The target, a SprT-like domain-containing protein from Burkholderiaceae: MKYAPDILLRRRCDLGLCIDERDYLREMRRLKIKSPNAFVTAGKSATMHWFDHKRGGDDLAIVCIDMMRLRKCPGTAIAALLVHEAVHVFQSIRESMGEEHPSSEFEAYSIQRISQDLMFMYQQSMKKVKRRSS

The starting binder, a nanobody (VHH): QVQLVESGGALVQPGGSLRLSCAASGFTLRIVNTRWYRQAPGKEREWVAGIWGDDGSTSYEDSVEGRFTISRDDARNTVYLQMNSLKPEDTAVYYCAADVQVSPSIVRFYWGQGTQVTVSS

In silico complex, binder last:
């Protein structure tokens, strides 16, 4: 699993993107999660998994993408999906902060940064897949 | 709003029994996977038992199988861990955990605060 550097400054969560179920299951074993929830919920293209840290550490958000379901989608549709998932990550960060109504600019910039991180991780994952298949 | 509260931990002698409870609020335990974990002093947290999905099937870590029984009371929205034939190595903080689908595309994994079980002569 690759995680973005903490861009939220408040150390609210580590953010990861996972496009391969094998990487997701490896991370679940590392976290000692027995019989984990599905990589992506049945009938969906993506699932955001949130894991509360028990003590003293950051929470963990893992966005999982079903690439088989998306194999014929244009890049703009994939980018839109990643923005959708960024909203879910922000909603969970907001909940952990206790901030019911953040300022409009804090919300806008936070979602922009999360979206950029997810898109970057997606691009890096696709570069790695291409190298492995050559 | 989602909350898991463990209770029932105590000091017992070897060979004794305890029943731990995990009461849930904010969601229904019948439809989620619920797990017991434990963490002994100086050790990593380990899975102990689980009650899975809507069929209620159960599974156990090898060292507790035959001695521990996980069960669910749907009317009380509570999961239990019946611990029999307790040994000093069962001494640990016991945690209840569940993964809850909070929306169609968001899953959250929740932990309780833990309850201390001590087995000593």

The site centred on a target strand running through Thr47, Met48, His49, Trp50 and Phe51, which the binder's third hypervariable loop, CDR3, joined backbone to backbone. Nearby lay a target helix bearing His88, Ser92, Glu95 and Ser96. A target loop from Lys32 to Asn37 met the binder's CDRs and part of its framework.

Every gain, loss and neutral effect described here is a computational estimate, as is every structure; nothing was measured. Residues are numbered sequentially along each chain, without an antibody numbering scheme. Each round made one swap in the parent sequence, meaning the best design up to that point.

## Round 1: Val107Ile

Carrying Val107Ile, the binder was predicted to attach more firmly. This CDR3 residue kept its backbone hydrogen bonds to target Met48 and Trp50 and its packing against Asn37, but exchanged contact with target His49 for Thr47. Binder Gln101 lost its hydrogen bond to target Thr41. The extra carbon probably filled the space beside the strand better, and the variant became the parent sequence.

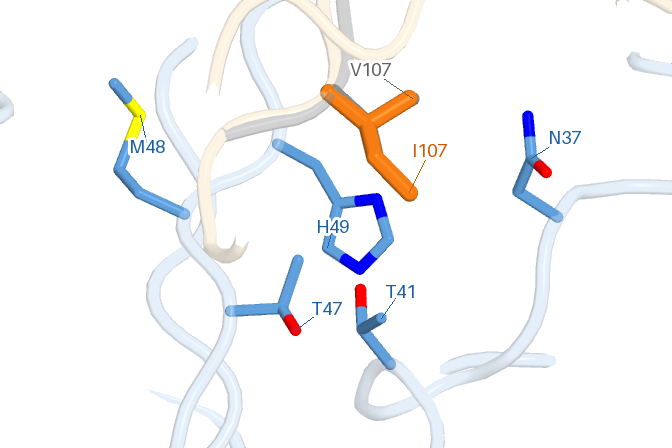
Val107Ile, with the old side chain gray, the new one orange, and target Asn37, Thr41, Thr47, Met48 and His49 blue. In every panel, a dashed line is a polar contact in that particular model; the description keeps to bonds found in a majority of the models.

## Round 2: Ile106Gly

Ile106Gly greatly destabilized the modelled complex. The CDR3 isoleucine had rested against target His88, whereas glycine made no lasting contact, and binder Ser105 also lost its hydrogen bond to that histidine. Glycine removes packing surface and frees the backbone, and either effect could have contributed.

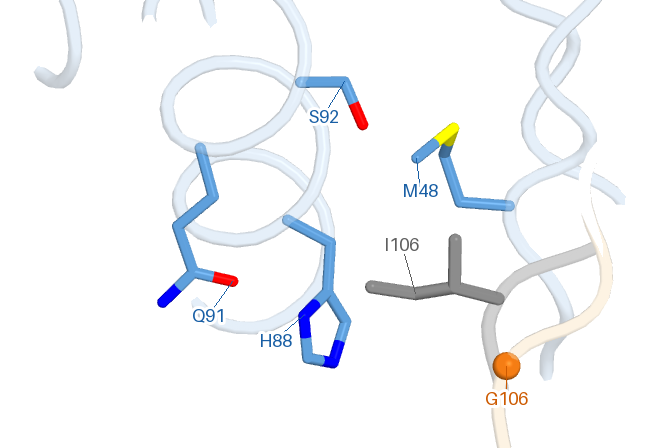
Ile106Gly beside target Met48, His88, Gln91 and Ser92.

## Round 3: Arg108Leu

When Arg108Leu was introduced into the parent sequence, predicted binding was severely weakened. The CDR3 arginine had lain against target Trp50, formed salt bridges with Asp52 and Glu95, and hydrogen-bonded to Ser96. Leucine can supply neither charge nor side-chain hydrogen bonds, a likely reason for the loss, although the variant could not be placed reliably on the target.

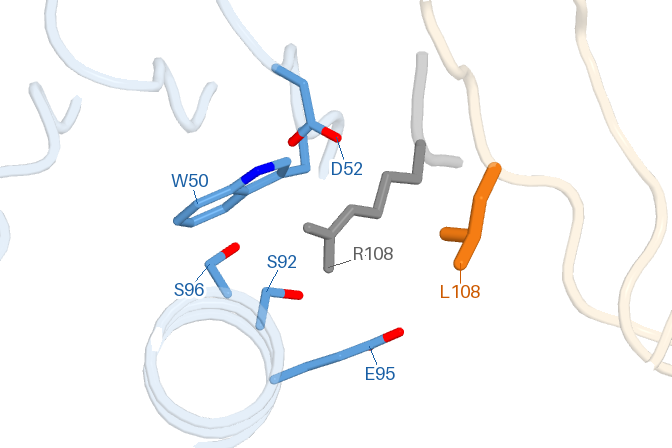
Arg108Leu laid onto the parent's pose, with target Trp50, Asp52, Glu95 and Ser96.

## Round 4: Ile107Ala

In the Ile107Ala variant, predicted recognition of the target was poorer. Alanine preserved the backbone pairing and still touched target Asn37, but no longer reached Thr47. Binder Gln101 regained its bond to target Thr41, while binder Arg108 lost its bond to target Ser96. Together with round 1, this suggested that nonpolar bulk mattered here.

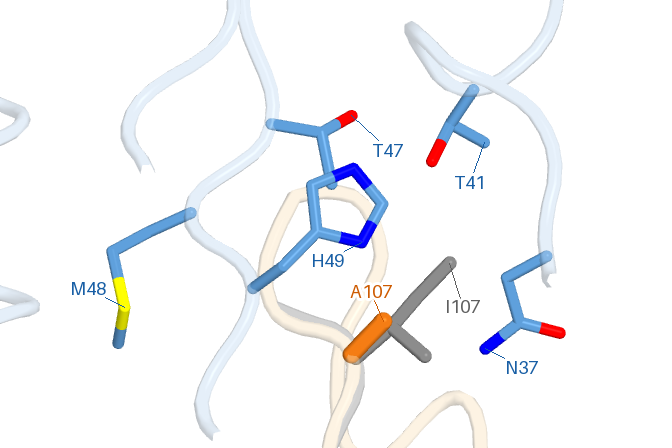
Ile107Ala among target Asn37, Thr41, Thr47, Met48 and His49.

## Round 5: Arg108Glu

Arg108Glu was computed to be strongly affinity-reducing. No trustworthy pose emerged, so the new contacts were unknown. In the parent's arrangement, glutamate would have faced the arginine's acidic partners, target Asp52 and Glu95, presumably turning attraction into repulsion.

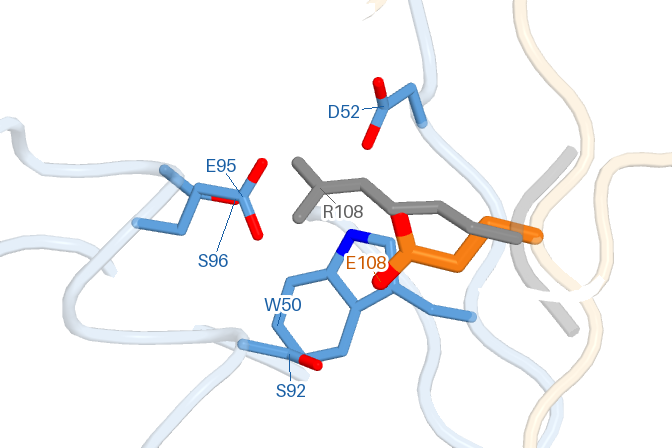
Arg108Glu laid onto the parent's pose, near target Trp50, Asp52 and Glu95.

## Round 6: Pro104Trp

With Pro104Trp, the binder was expected to hold the target less firmly. The CDR3 proline had only grazed target Thr41 and Lys44, and tryptophan packed against that lysine, so the contacts did not explain the loss. Proline restricts the backbone and may have helped shape the loop.

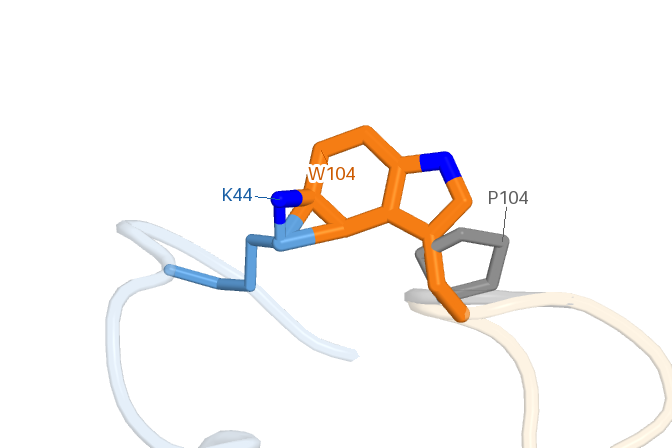
Pro104Trp next to target Lys44.

## Round 7: Phe109Gln

The outcome of Phe109Gln was a much less stable predicted complex. This CDR3 phenylalanine had packed against target Ile33 and Phe51, with backbone bonds to Trp50 and Asp52. Glutamine retained only the Phe51 and Trp50 contacts, and binder Tyr37 lost its bond to the backbone of target Lys34.

New packing of binder Arg108 on target Glu95, and binder Trp111 on target Asp52, did not compensate. A polar amide was probably a poor substitute for a ring between hydrophobic side chains.

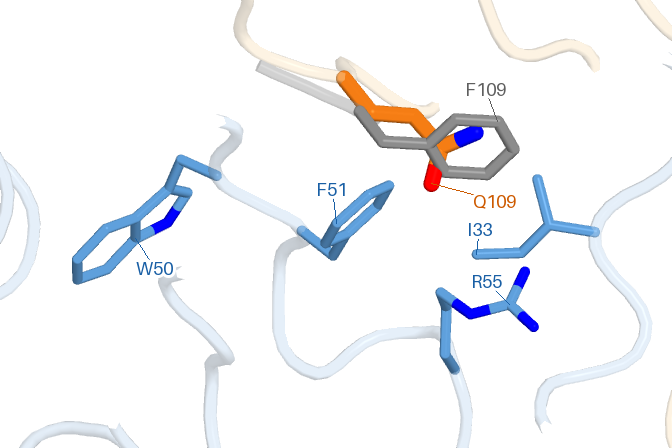
Phe109Gln with target Ile33, Trp50, Phe51 and Arg55.

## Round 8: Leu29Gly

Introducing Leu29Gly improved predicted binding. Neither residue at this CDR1 position made sustained contact with the target, though binder Gln1 newly settled against target Glu95. The contacts offered no direct explanation; glycine may have let the loop adopt a more favorable shape. The swap joined Val107Ile in the parent sequence.

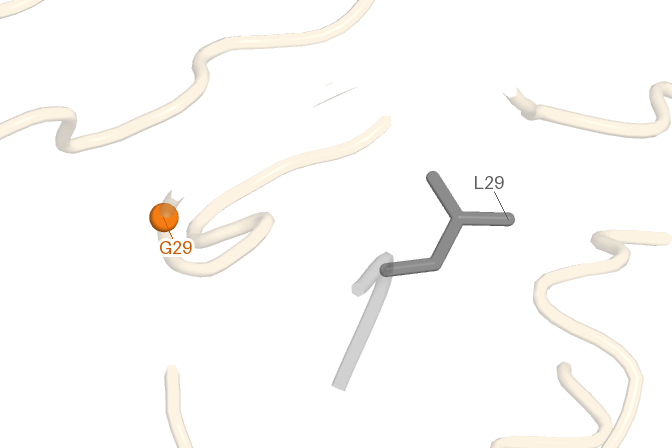
Leu29Gly, with the old binder laid onto the new pose and no target residue close enough to draw.

## Round 9: Val102Leu

In the Val102Leu variant, modelled recognition remained about the same. The CDR3 valine had no persistent partner, and leucine merely brushed target Glu95. Binder Arg108 regained a salt bridge to target Asp52, a contact that came and went between models. A longer nonpolar chain apparently offered little beside an acid, and the parent kept valine.

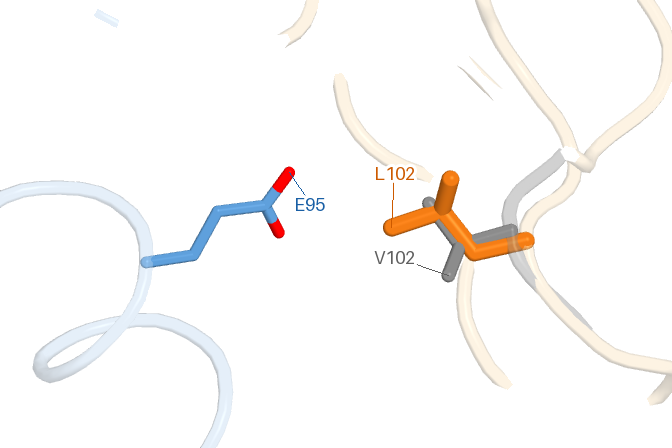
Val102Leu near target Glu95.

## Round 10: Ser105Gln

Ser105Gln was predicted to be roughly affinity-neutral. Like serine, glutamine at this CDR3 position paired with the backbone of target Met48 and hydrogen-bonded to His88. It also reached target His84 with a hydrogen bond and leaned on Lys44, while binder Trp111 lost its packing against target Lys54. Extra contacts need not bring a net gain, since fixing a flexible polar chain in place has a cost. Serine stayed.

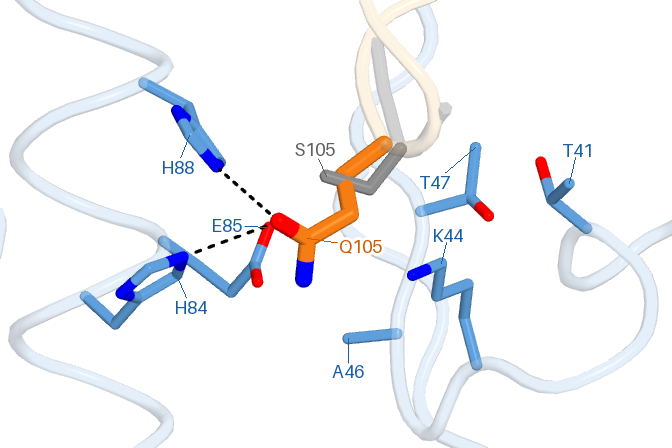
Ser105Gln surrounded by target residues including Lys44, Thr47, His84 and His88.

## Round 11: Phe109Val

Carrying Phe109Val, the binder was predicted to attach less firmly. Valine kept the backbone bonds to target Trp50 and Asp52 and the packing on Phe51, but fell short of Ile33. A new hydrogen bond from binder Tyr110 to target Glu95 did not make up the difference. The loss was milder than glutamine's in round 7, suggesting that both hydrophobicity and reach counted.

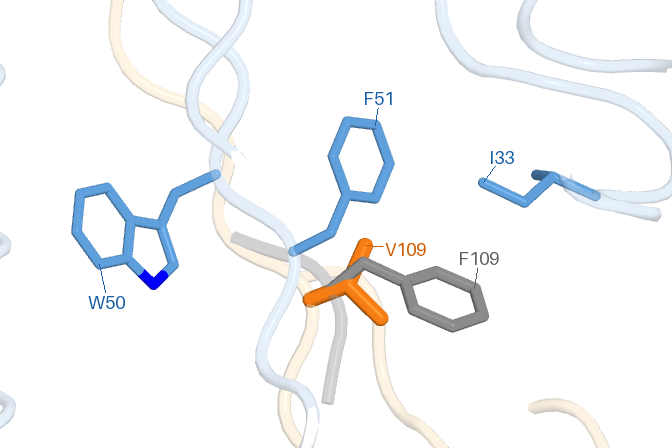
Phe109Val beside target Ile33, Trp50 and Phe51.

## Round 12: Val100Arg

Val100Arg stabilized the modelled complex. Valine at this CDR3 position had made no regular contact, whereas arginine formed a salt bridge with target Glu95. Its length and positive charge probably let an unused position engage the acidic helix residue alongside binder Arg108. The swap was carried forward with Val107Ile and Leu29Gly.

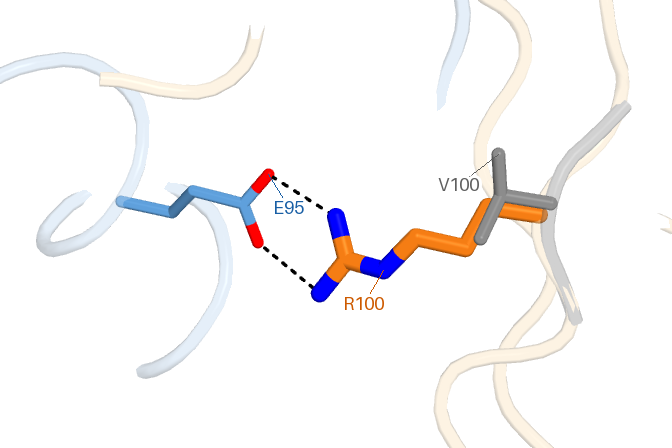
Val100Arg with target Glu95.

## Round 13: Ile107Ala in the updated parent

When Ile107Ala was introduced into this parent sequence, predicted binding was again weakened. The backbone bonds to target Met48 and Trp50 survived, but packing against Asn37 and Thr47 vanished. Binder Asn33 and Asp99 also lost their hydrogen bonds to target Asn37, so isoleucine may have helped position that residue for other partners.

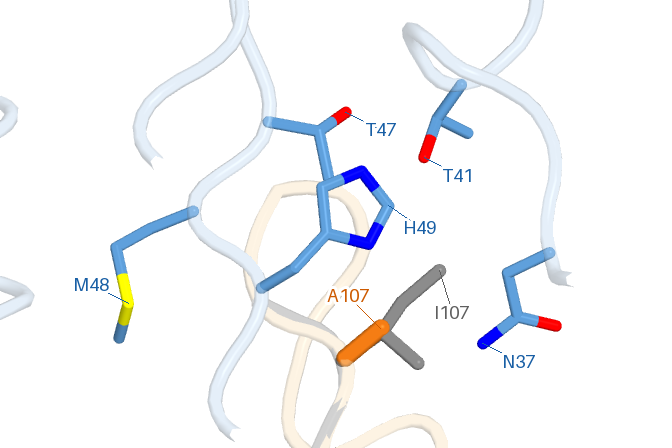
Ile107Ala shown with target Asn37, Thr41, Thr47, Met48 and His49.

## Round 14: Val32Leu

In the Val32Leu variant, computed recognition was essentially unchanged. Both residues at this CDR1 position only skimmed target Asn37, so the added carbon seemed to find nothing useful to fill. The swap was not kept.

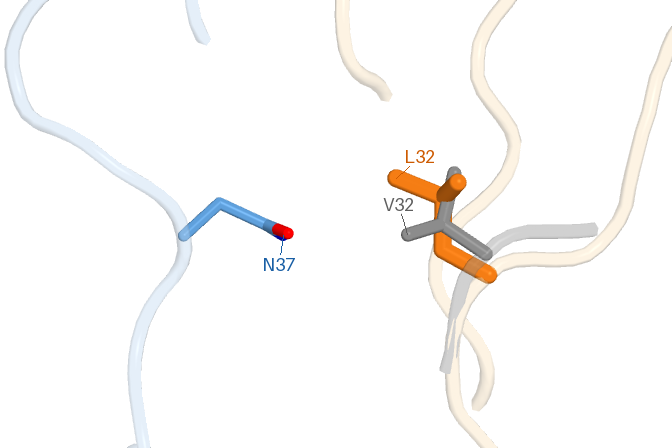
Val32Leu next to target Asn37.

## Round 15: Arg108Lys

Arg108Lys came out about affinity-neutral in the prediction. Lysine kept the packing on target Trp50 and the salt bridge with Glu95, and it both touched and hydrogen-bonded to Ser92. Arginine's links to target Asp52 and Ser96 disappeared, as did the packing of binder Arg45 on target Lys54. A long chain with a positive tip therefore appeared sufficient, though the parent retained arginine.

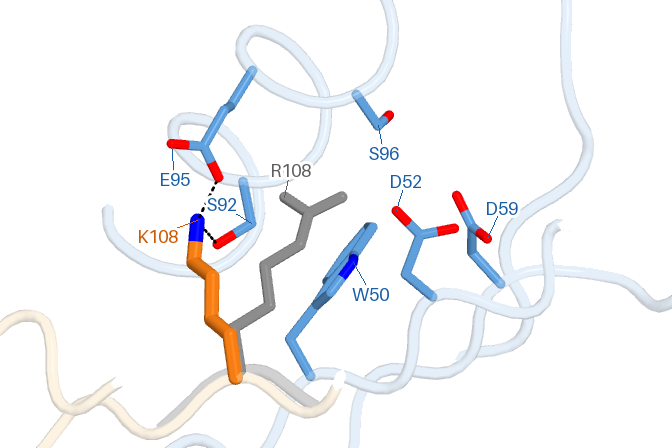
Arg108Lys among target Trp50, Asp52, Asp59, Ser92, Glu95 and Ser96.

## Round 16: Arg108Glu in the updated parent

Bearing Arg108Glu, the binder was expected to attach far less firmly. Where arginine had bridged target Asp52 and Glu95, glutamate again left the binder without a dependable pose. Having Arg100 in the binder did not rescue the charge reversal, consistent with repulsion from this acidic patch.

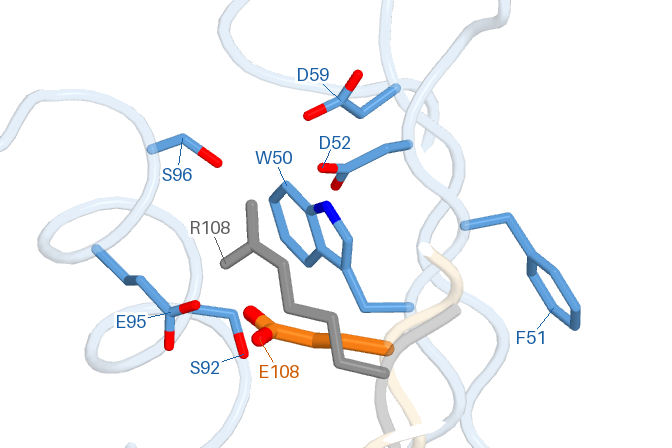
Arg108Glu overlaid on the parent's pose, with target Trp50, Asp52, Asp59 and Glu95.

## Round 17: Arg108Asn

Arg108Asn sharply destabilized the predicted complex. Asparagine still touched target Trp50 but lost the contacts with Asp52, Ser92, Glu95 and Ser96, and binder Arg45 came away from target Lys54. Set beside lysine's result, this implied that polarity alone was not enough: asparagine is both short and uncharged.

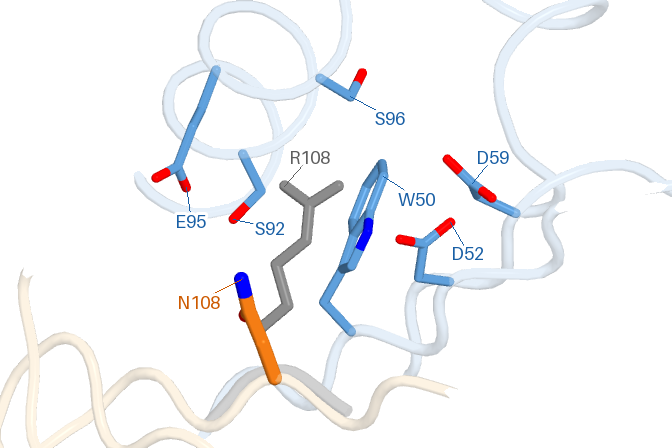
Arg108Asn near target Trp50, Asp52, Ser92, Glu95 and Ser96.

## Round 18: Ser105Ile

Putting Ser105Ile into the parent sequence greatly weakened predicted binding. Serine had paired with the backbone of target Met48. The variant adopted a different pose, with isoleucine pairing with target Leu17 and packing against Cys18 and Glu27. Since glutamine had been tolerated, size alone was an unlikely cause; a branched, nonpolar chain may have fitted the original site poorly. The swap was dropped.

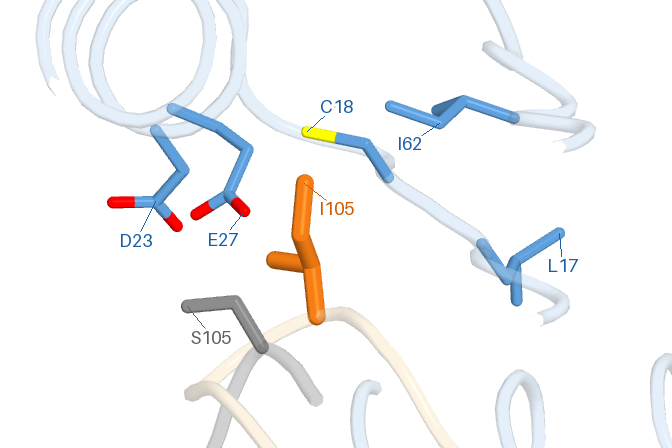
Ser105Ile, with the old binder laid onto the new pose, beside target Leu17, Cys18, Asp23, Glu27 and Ile62.

## The best design and what the target favored

The best design came from round 12 and carried Leu29Gly + Val100Arg + Val107Ile. It was predicted to bind far better than the start, and its interface was modelled with confidence.

Its sequence: QVQLVESGGALVQPGGSLRLSCAASGFTGRIVNTRWYRQAPGKEREWVAGIWGDDGSTSYEDSVEGRFTISRDDARNTVYLQMNSLKPEDTAVYYCAADRQVSPSIIRFYWGQGTQVTVSS

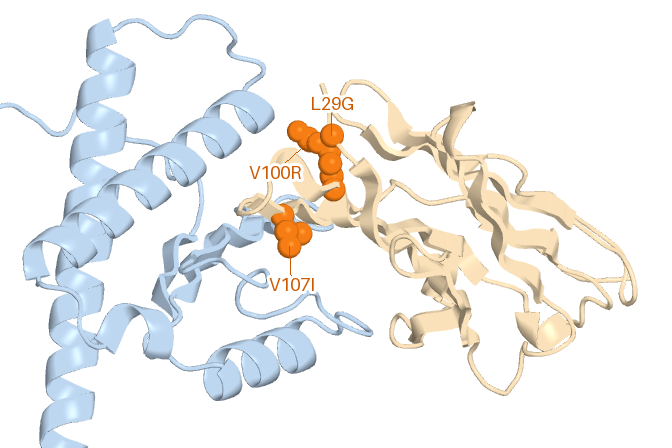
The whole final complex, with the target pale blue, the binder pale orange, and side chains that differ from the start as orange spheres.

The predictions favored a CDR3 whose backbone at positions 105, 107 and 109 paired with target Met48, Trp50 and Asp52, supported by well-matched side chains. Isoleucine suited binder position 106, against target His88, and position 107, against target Asn37 and Thr47. Position 109 did best with a large hydrophobic ring spanning target Ile33 and Phe51. Position 108 needed a long, positive side chain, arginine or lysine, to lie on target Trp50 and reach Glu95, and arginine at binder position 100 engaged the same acid.

Elsewhere in the binder, the models accepted polar serine or glutamine at 105, preferred proline to tryptophan at 104, and preferred glycine to leucine at 29 for unclear reasons. Binder Arg35, Tyr37, Trp47 and Trp52 held the target loop around Lys34, but were never varied, so their preferences remained untested.

The changes to avoid, according to the predictions, were shrinking the side chains at 106, 107 or 109, making 109 polar, placing isoleucine at 105, and removing or reversing the positive charge at 108.